The target is a type II toxin-antitoxin system RelE/ParE family toxin from an Anaerolineales bacterium.

Target sequence: MKAKILWLESALQDLEALSAKDIDLILRRVDLLSTFSFMGAPMLFDEWEGYRQLICGNQRVIYQVLEDGKIIEIAYIRHTCQHL

Starting antibody Fv, with heavy (HC) and light (LC) variable domains each numbered sequentially: VH: EVQLLESGGGLVQPGGSLRLSCAASGFTFRFAPMSWVRQAPGKGLEWVSAIKYKPSDTYYADSVKGRFTISRDNSKNTLYLQMNSLRDEDTAVYYCAKNSNYYRISYSDDWGQGTLVTVSS VL: DIQMTQSPSSLSASVGDRVTITCQASQDIGYSLNWYQQRPGKAPKLLIFEADSLETGVPSRFSGSGSGTDFTFTISSLQPEDIATYYCQQDDNNPLTFGQGTKLEIK

Every structure and outcome here is a computational prediction, and none comes from an experiment.

The first trial is LC p.Ser53Thr, in CDR-L2, where the serine has no lasting contact with the target. The mutation is predicted to be neutral, so the starting design remains the template, the best design so far. Threonine only grazes target Lys70, and one extra methyl group seems to add little.

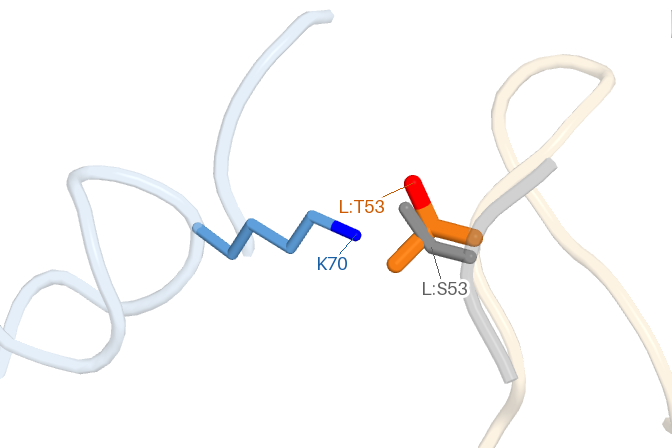
LC p.Ser53Thr beside target Lys70, with the old side chain in gray, the new one in orange and target residues in blue. In every panel, a dashed line is a polar contact in that particular model; some don't hold up in repeat predictions, and the text doesn't count them.

HC p.Arg104Gly removes a CDR-H3 arginine that forms a salt bridge with target Asp31 and lies against target Lys2, despite their like charges. The variant scores below the template. Glycine holds neither residue, and LC Glu50 loses its hydrogen bond to the target's Lys2 backbone. The salt bridge probably outweighs the nearby repulsion.

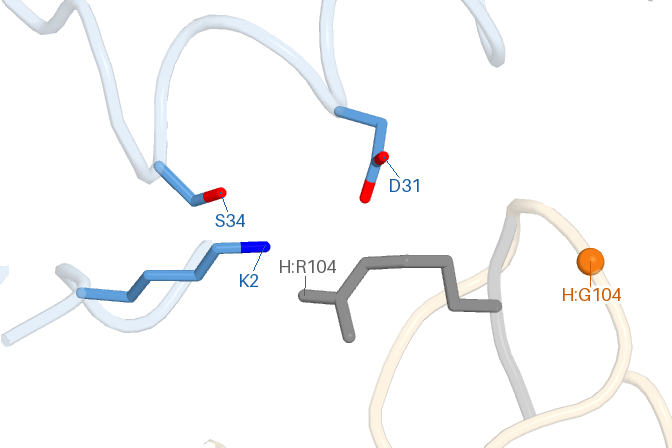
HC p.Arg104Gly with target Lys2, Asp31 and Ser34.

Next comes HC p.Arg30His/LC p.Phe49Tyr. The CDR-H1 arginine rests on target Glu16, and the framework phenylalanine on target Lys4. The pair is predicted to be tolerated, without gain, and is not kept. Both contacts survive, with histidine adding a hydrogen bond to Glu16, so the new residues appear to do much the same jobs.

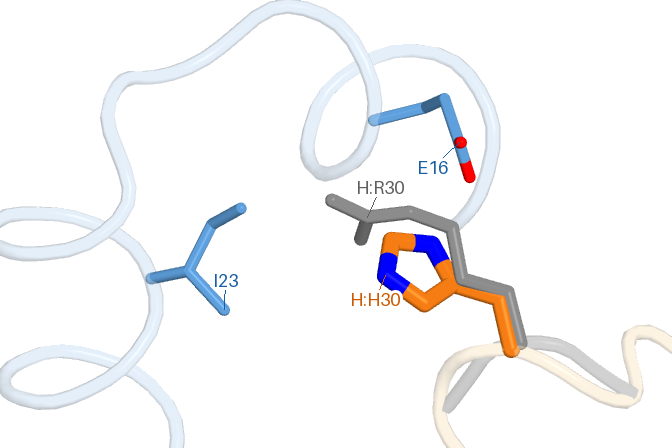
HC p.Arg30His with target Glu16 and Ile23.

HC p.Tyr102Leu replaces a CDR-H3 ring that sits against target Trp7 and Leu12. It is predicted to be advantageous and becomes the template. Leucine keeps Trp7 and reaches target Leu27, while HC Thr28 picks up Leu12. A compact, fully nonpolar side chain likely fits this hydrophobic patch better than tyrosine.

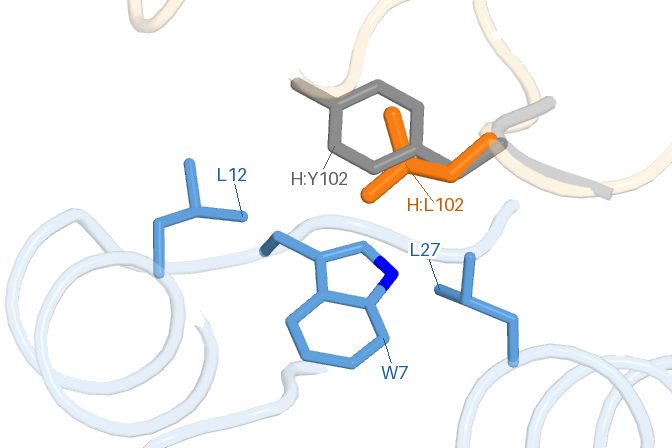
HC p.Tyr102Leu with target Trp7, Leu12 and Leu27.

HC p.Phe31Trp/p.Leu102Arg changes that leucine along with a CDR-H1 phenylalanine lying across target Leu15, Glu16 and Ile23. The result scores far below the template. Tryptophan keeps the old contacts and adds target Leu12 and a hydrogen bond to Glu16, while arginine trades Leu27 for Leu12. New salt bridges elsewhere do not compensate. A charge in the hydrophobic patch is a plausible cause, though this trial cannot separate the mutations.

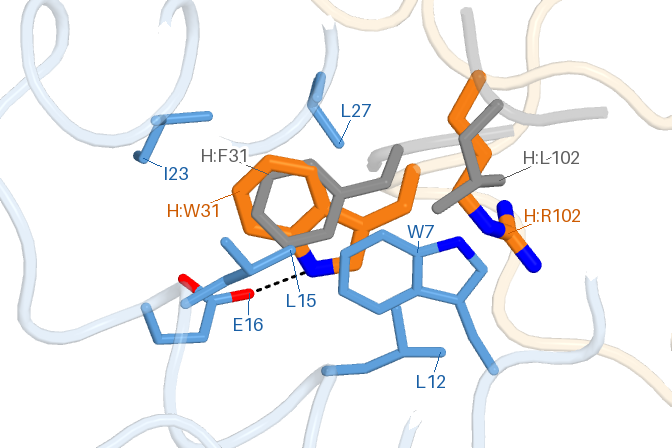
HC p.Phe31Trp/p.Leu102Arg with target Trp7, Leu12, Leu15, Glu16, Ile23 and Leu27.

LC p.Phe49Leu takes away the ring that meets target Lys4. The prediction is that this is deleterious. Leucine makes no stable contact, and the hydrogen bond from LC Glu50 to the target backbone disappears. Since tyrosine was tolerated here, an aromatic face for the lysine to lie on seems to matter.

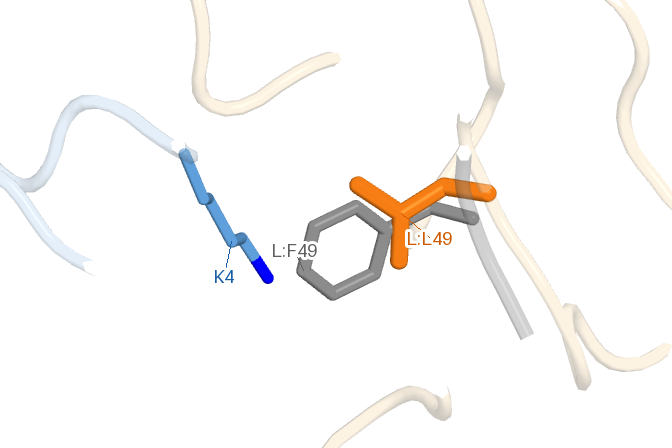
LC p.Phe49Leu with target Lys4.

In HC p.Ser100Trp, the outgoing CDR-H3 serine only brushes target Lys4 and Ile5. This variant scores below the template. Tryptophan does press against Lys4, but HC Thr28 lets go of target Leu12, suggesting that the bulky ring disturbs the surrounding fit.

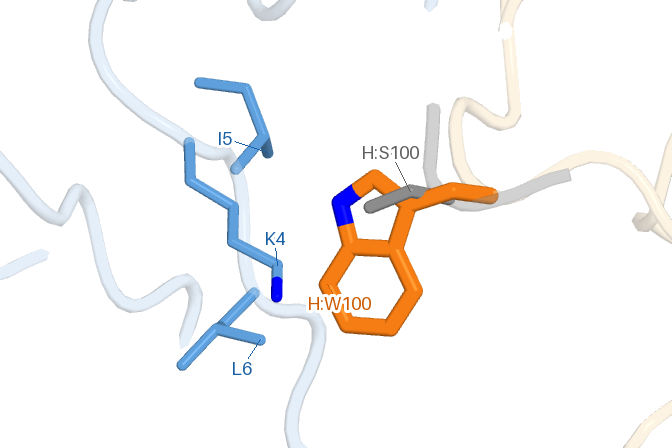
HC p.Ser100Trp with target Lys4, Ile5 and Leu6.

The next trial is HC p.Tyr103Asp/p.Arg104Phe/LC p.Ser53Asp. In CDR-H3, the tyrosine covers target Leu27, Arg28 and Asp31, and the arginine pairs with Asp31. The serine now skims target Met1 and Lys70. The combination is predicted to be severely damaging. The antibody shifts on the target, neither new HC residue keeps a contact, and HC Asn101 loses its hydrogen bond to Asp31. LC Asp53 pairs with Lys70 but also nears the like-charged target Glu67. Losing the hold around Asp31 is the likeliest explanation.

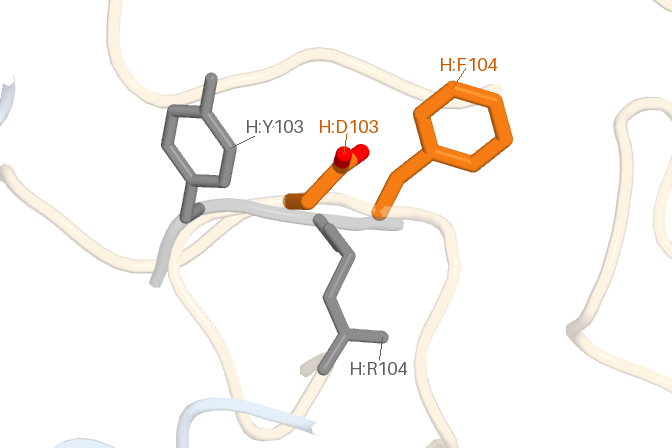
HC p.Tyr103Asp/p.Arg104Phe, with the old binder overlaid on the new pose and no target residue near enough to draw.

HC p.Leu102Arg now appears alone, replacing the leucine that touches target Trp7 and Leu27. It is predicted to be strongly deleterious. Arginine again contacts Trp7 and Leu12 but not Leu27, probably placing its charge in unwelcome nonpolar surroundings. This mutation could account for the earlier double's drop, leaving the effect of HC Trp31 unknown.

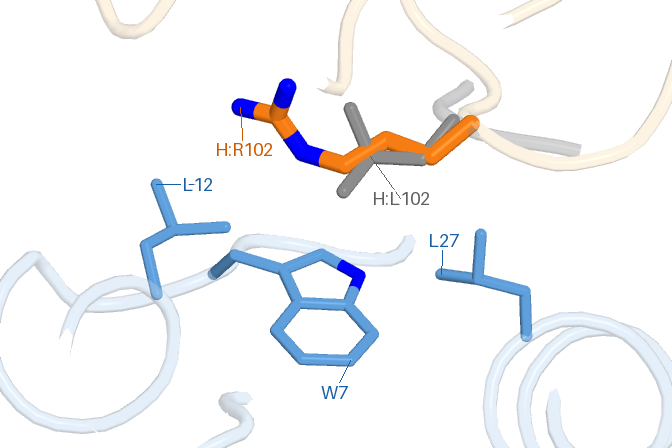
HC p.Leu102Arg with target Trp7, Leu12 and Leu27.

LC p.Glu50Asp/p.Ser53Asp alters CDR-L2, where the glutamate lies against target Met1 and Lys2 and hydrogen-bonds to the Lys2 backbone. The serine has only glancing contact with target Met1 and Lys70. The pair scores below the template. Both aspartates merely graze the target, and Asp50, one carbon shorter than glutamate, may be unable to reach the backbone.

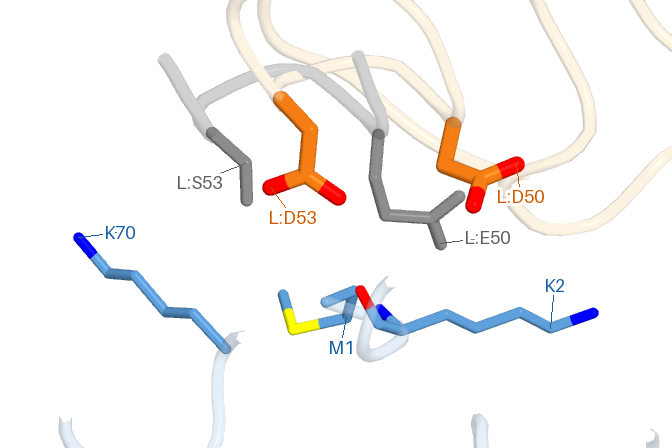
LC p.Glu50Asp/p.Ser53Asp with target Met1, Lys2 and Lys70.

LC p.Asp52Ser/p.Ser53Trp changes the same serine and its neighbor, an aspartate resting on target Met1. The variant is predicted to be beneficial and takes over as the template. Ser52 hardly meets Met1, but Trp53 spreads across target Met1, Lys2, Ala3 and Lys70. Lys70 also gains contact with LC Phe49 and a hydrogen bond to the LC Leu54 backbone. The broad ring plausibly suits the long methionine and lysine side chains, although neither mutation is tested alone.

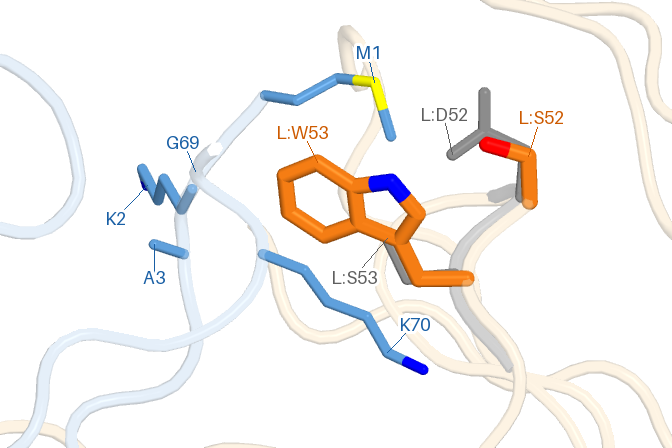
LC p.Asp52Ser/p.Ser53Trp with target Met1, Lys2, Ala3, Gly69 and Lys70.

HC p.Phe31Gly/p.Leu102Val shrinks the phenylalanine on target Leu15, Glu16 and Ile23 and the leucine on target Trp7 and Leu27. It scores far below the template. No reliable binding arrangement emerges, so new contacts cannot be assigned. Too much hydrophobic surface has presumably been removed.

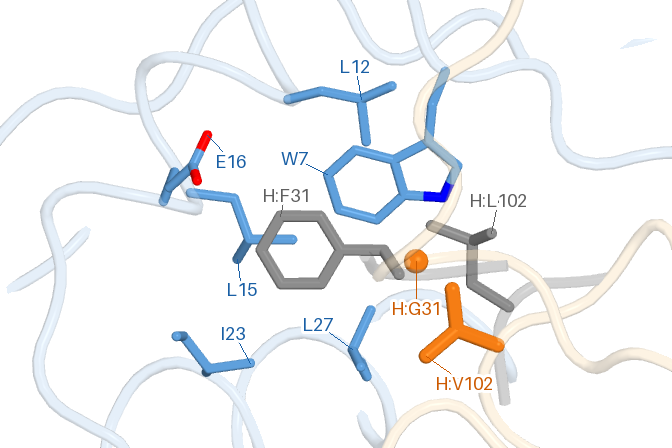
HC p.Phe31Gly/p.Leu102Val overlaid on the template's pose, with target Trp7, Leu12, Leu15, Glu16, Ile23 and Leu27.

HC p.Phe31Asp changes only the ring on target Leu15, Glu16 and Ile23. The mutation is predicted to be highly damaging, and the antibody's placement is again uncertain. In the template's pose, aspartate would bring negative charge beside Glu16 and leave the nonpolar residues uncovered, which may explain the size of the drop.

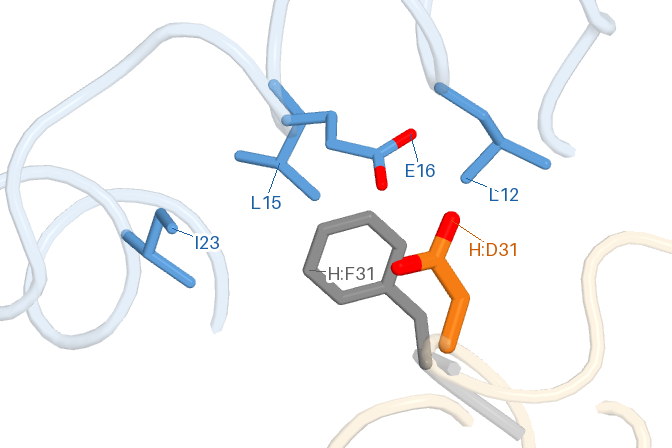
HC p.Phe31Asp overlaid on the template's pose, with target Leu12, Leu15, Glu16 and Ile23.

In HC p.Ala32Ser/p.Leu102Ser/LC p.Trp53Arg, the CDR-H1 alanine has no regular target partner, the leucine meets target Trp7 and Leu27, and the tryptophan covers target Met1 through Ala3 and Lys70. Together these are predicted to be strongly deleterious. Ser32 stays clear of the target, and Ser102 scarcely reaches its patch. Arg53 hydrogen-bonds to the Lys2 and Lys70 backbones, but LC Phe49 and Leu54 lose Lys70. The new polar bonds apparently cannot replace the lost packing.

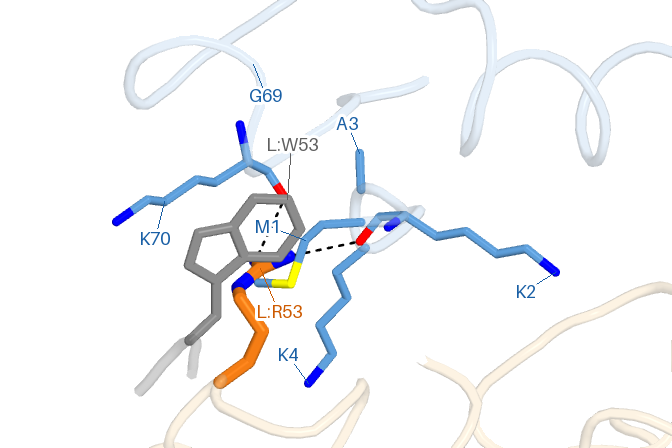
LC p.Trp53Arg with target Met1, Lys2, Ala3, Lys4, Gly69 and Lys70.

HC p.Pro33Ile/p.Tyr53Trp/p.Ile105Leu touches all the heavy-chain CDRs. The CDR-H2 tyrosine lies on target Ile23 and Leu27 and hydrogen-bonds to target Asp24, while the other residues make no consistent contact. This variant scores above the template and replaces it. Tryptophan gives up the hydrogen bond but extends along the target helix over Ala20, Ile23, Asp24 and Leu27. That wider coverage is the likely benefit, though Ile33 and Leu105, still out of contact, could help by shaping their loops.

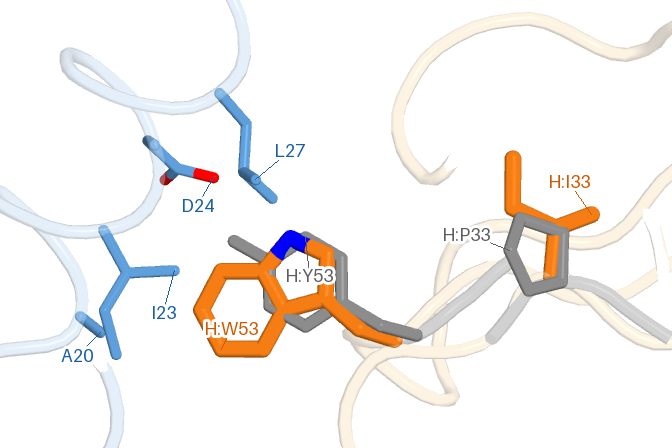
HC p.Pro33Ile/p.Tyr53Trp with target Ala20, Ile23, Asp24 and Leu27.

HC p.Arg104Glu/LC p.Glu50Leu replaces the arginine paired with target Asp31 and the glutamate bonded to the target's Lys2 backbone. The outcome falls far below the template's score. Glu104 only brushes Asp31, which it probably repels, and Leu50 touches Lys2 but cannot hydrogen-bond through its side chain. HC Asn101 also loses Asp31, and HC Tyr107 and LC Tyr31 lose target Lys4 and Met1, respectively.

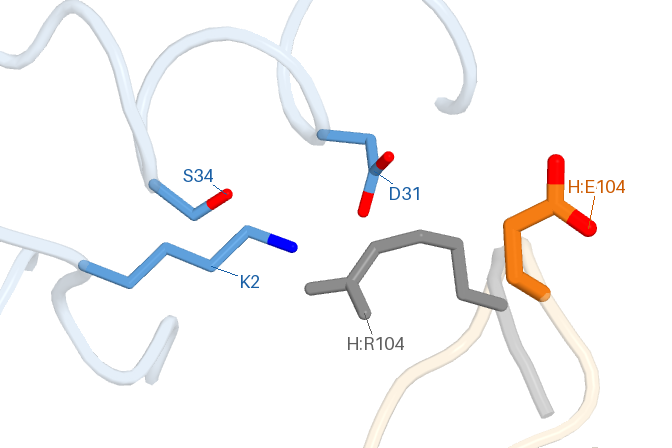
HC p.Arg104Glu with target Lys2, Asp31 and Ser34.

HC p.Ser100Ala returns to the serine that skims target Lys4 and Ile5. The change is predicted to be neutral and is not carried forward. Alanine makes the same faint contacts, although HC Tyr107 slips off Lys4. Given the tryptophan result, small size seems more important here than the hydroxyl.

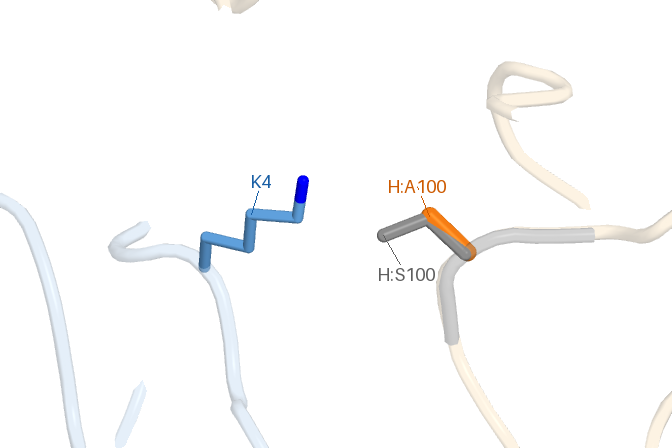
HC p.Ser100Ala with target Lys4.

HC p.Leu102Ile/LC p.Ser52Asp/p.Trp53Arg alters the leucine on target Trp7 and Leu27, the serine grazing target Met1, and the tryptophan spanning target Met1 through Ala3 and Lys70. The set is predicted to be damaging. Ile102 and Asp52 keep their predecessors' contacts. Arg53 bonds to the Lys2 backbone but leaves Ala3, while LC Phe49 loses Lys70 and HC Asn101 loses target Asp31. Exchanging a broad ring for a positive charge among lysines is a reasonable suspect, but it is not isolated.

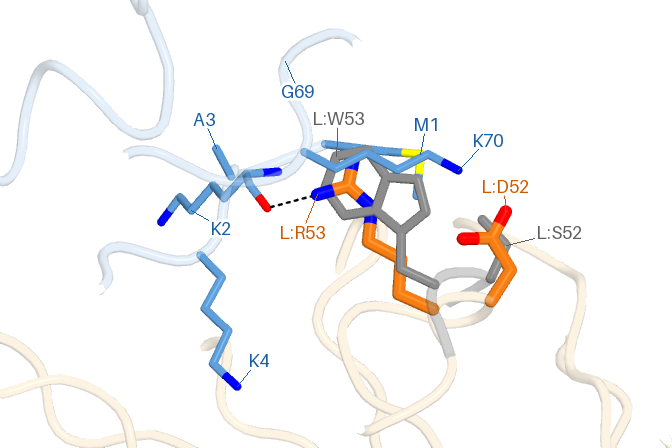
LC p.Ser52Asp/p.Trp53Arg with target Met1, Lys2, Ala3, Lys4, Gly69 and Lys70.

The best design overall carries HC p.Pro33Ile/p.Tyr53Trp/p.Tyr102Leu/p.Ile105Leu and LC p.Asp52Ser/p.Ser53Trp. It scores far above the starting design, and its interface is predicted with confidence.

Final sequence: VH: EVQLLESGGGLVQPGGSLRLSCAASGFTFRFAIMSWVRQAPGKGLEWVSAIKWKPSDTYYADSVKGRFTISRDNSKNTLYLQMNSLRDEDTAVYYCAKNSNLYRLSYSDDWGQGTLVTVSS VL: DIQMTQSPSSLSASVGDRVTITCQASQDIGYSLNWYQQRPGKAPKLLIFEASWLETGVPSRFSGSGSGTDFTFTISSLQPEDIATYYCQQDDNNPLTFGQGTKLEIK

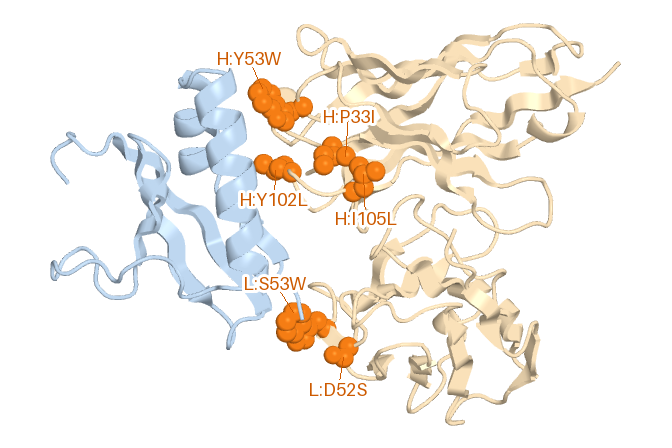
The final complex, with the target in pale blue, the binder in pale orange and side chains that differ from the start as orange spheres.

Against this target, the predictions favor nonpolar coverage of the patch formed by Trp7, Leu15, Ile23 and Leu27. The binder supplies it with an aromatic ring at HC 31, leucine at HC 102 and, in the best design, tryptophan at HC 53. Polar partners border the patch. HC Arg104 and Asn101 engage target Asp31 beside HC Tyr103, while HC Lys54 and Arg30 pair with target Asp24 and Glu16.

At the target's N-terminus and Lys70, the predictions favor broad rings, with phenylalanine or tyrosine at LC 49 and tryptophan at LC 53. They also favor keeping LC Glu50, which reaches the target's Lys2 backbone, and a small residue at HC 100. The changes to avoid are charge at HC 31 or 102, much smaller side chains at those positions, loss of the arginine at HC 104, and trading aromatic packing for extra hydrogen bonds.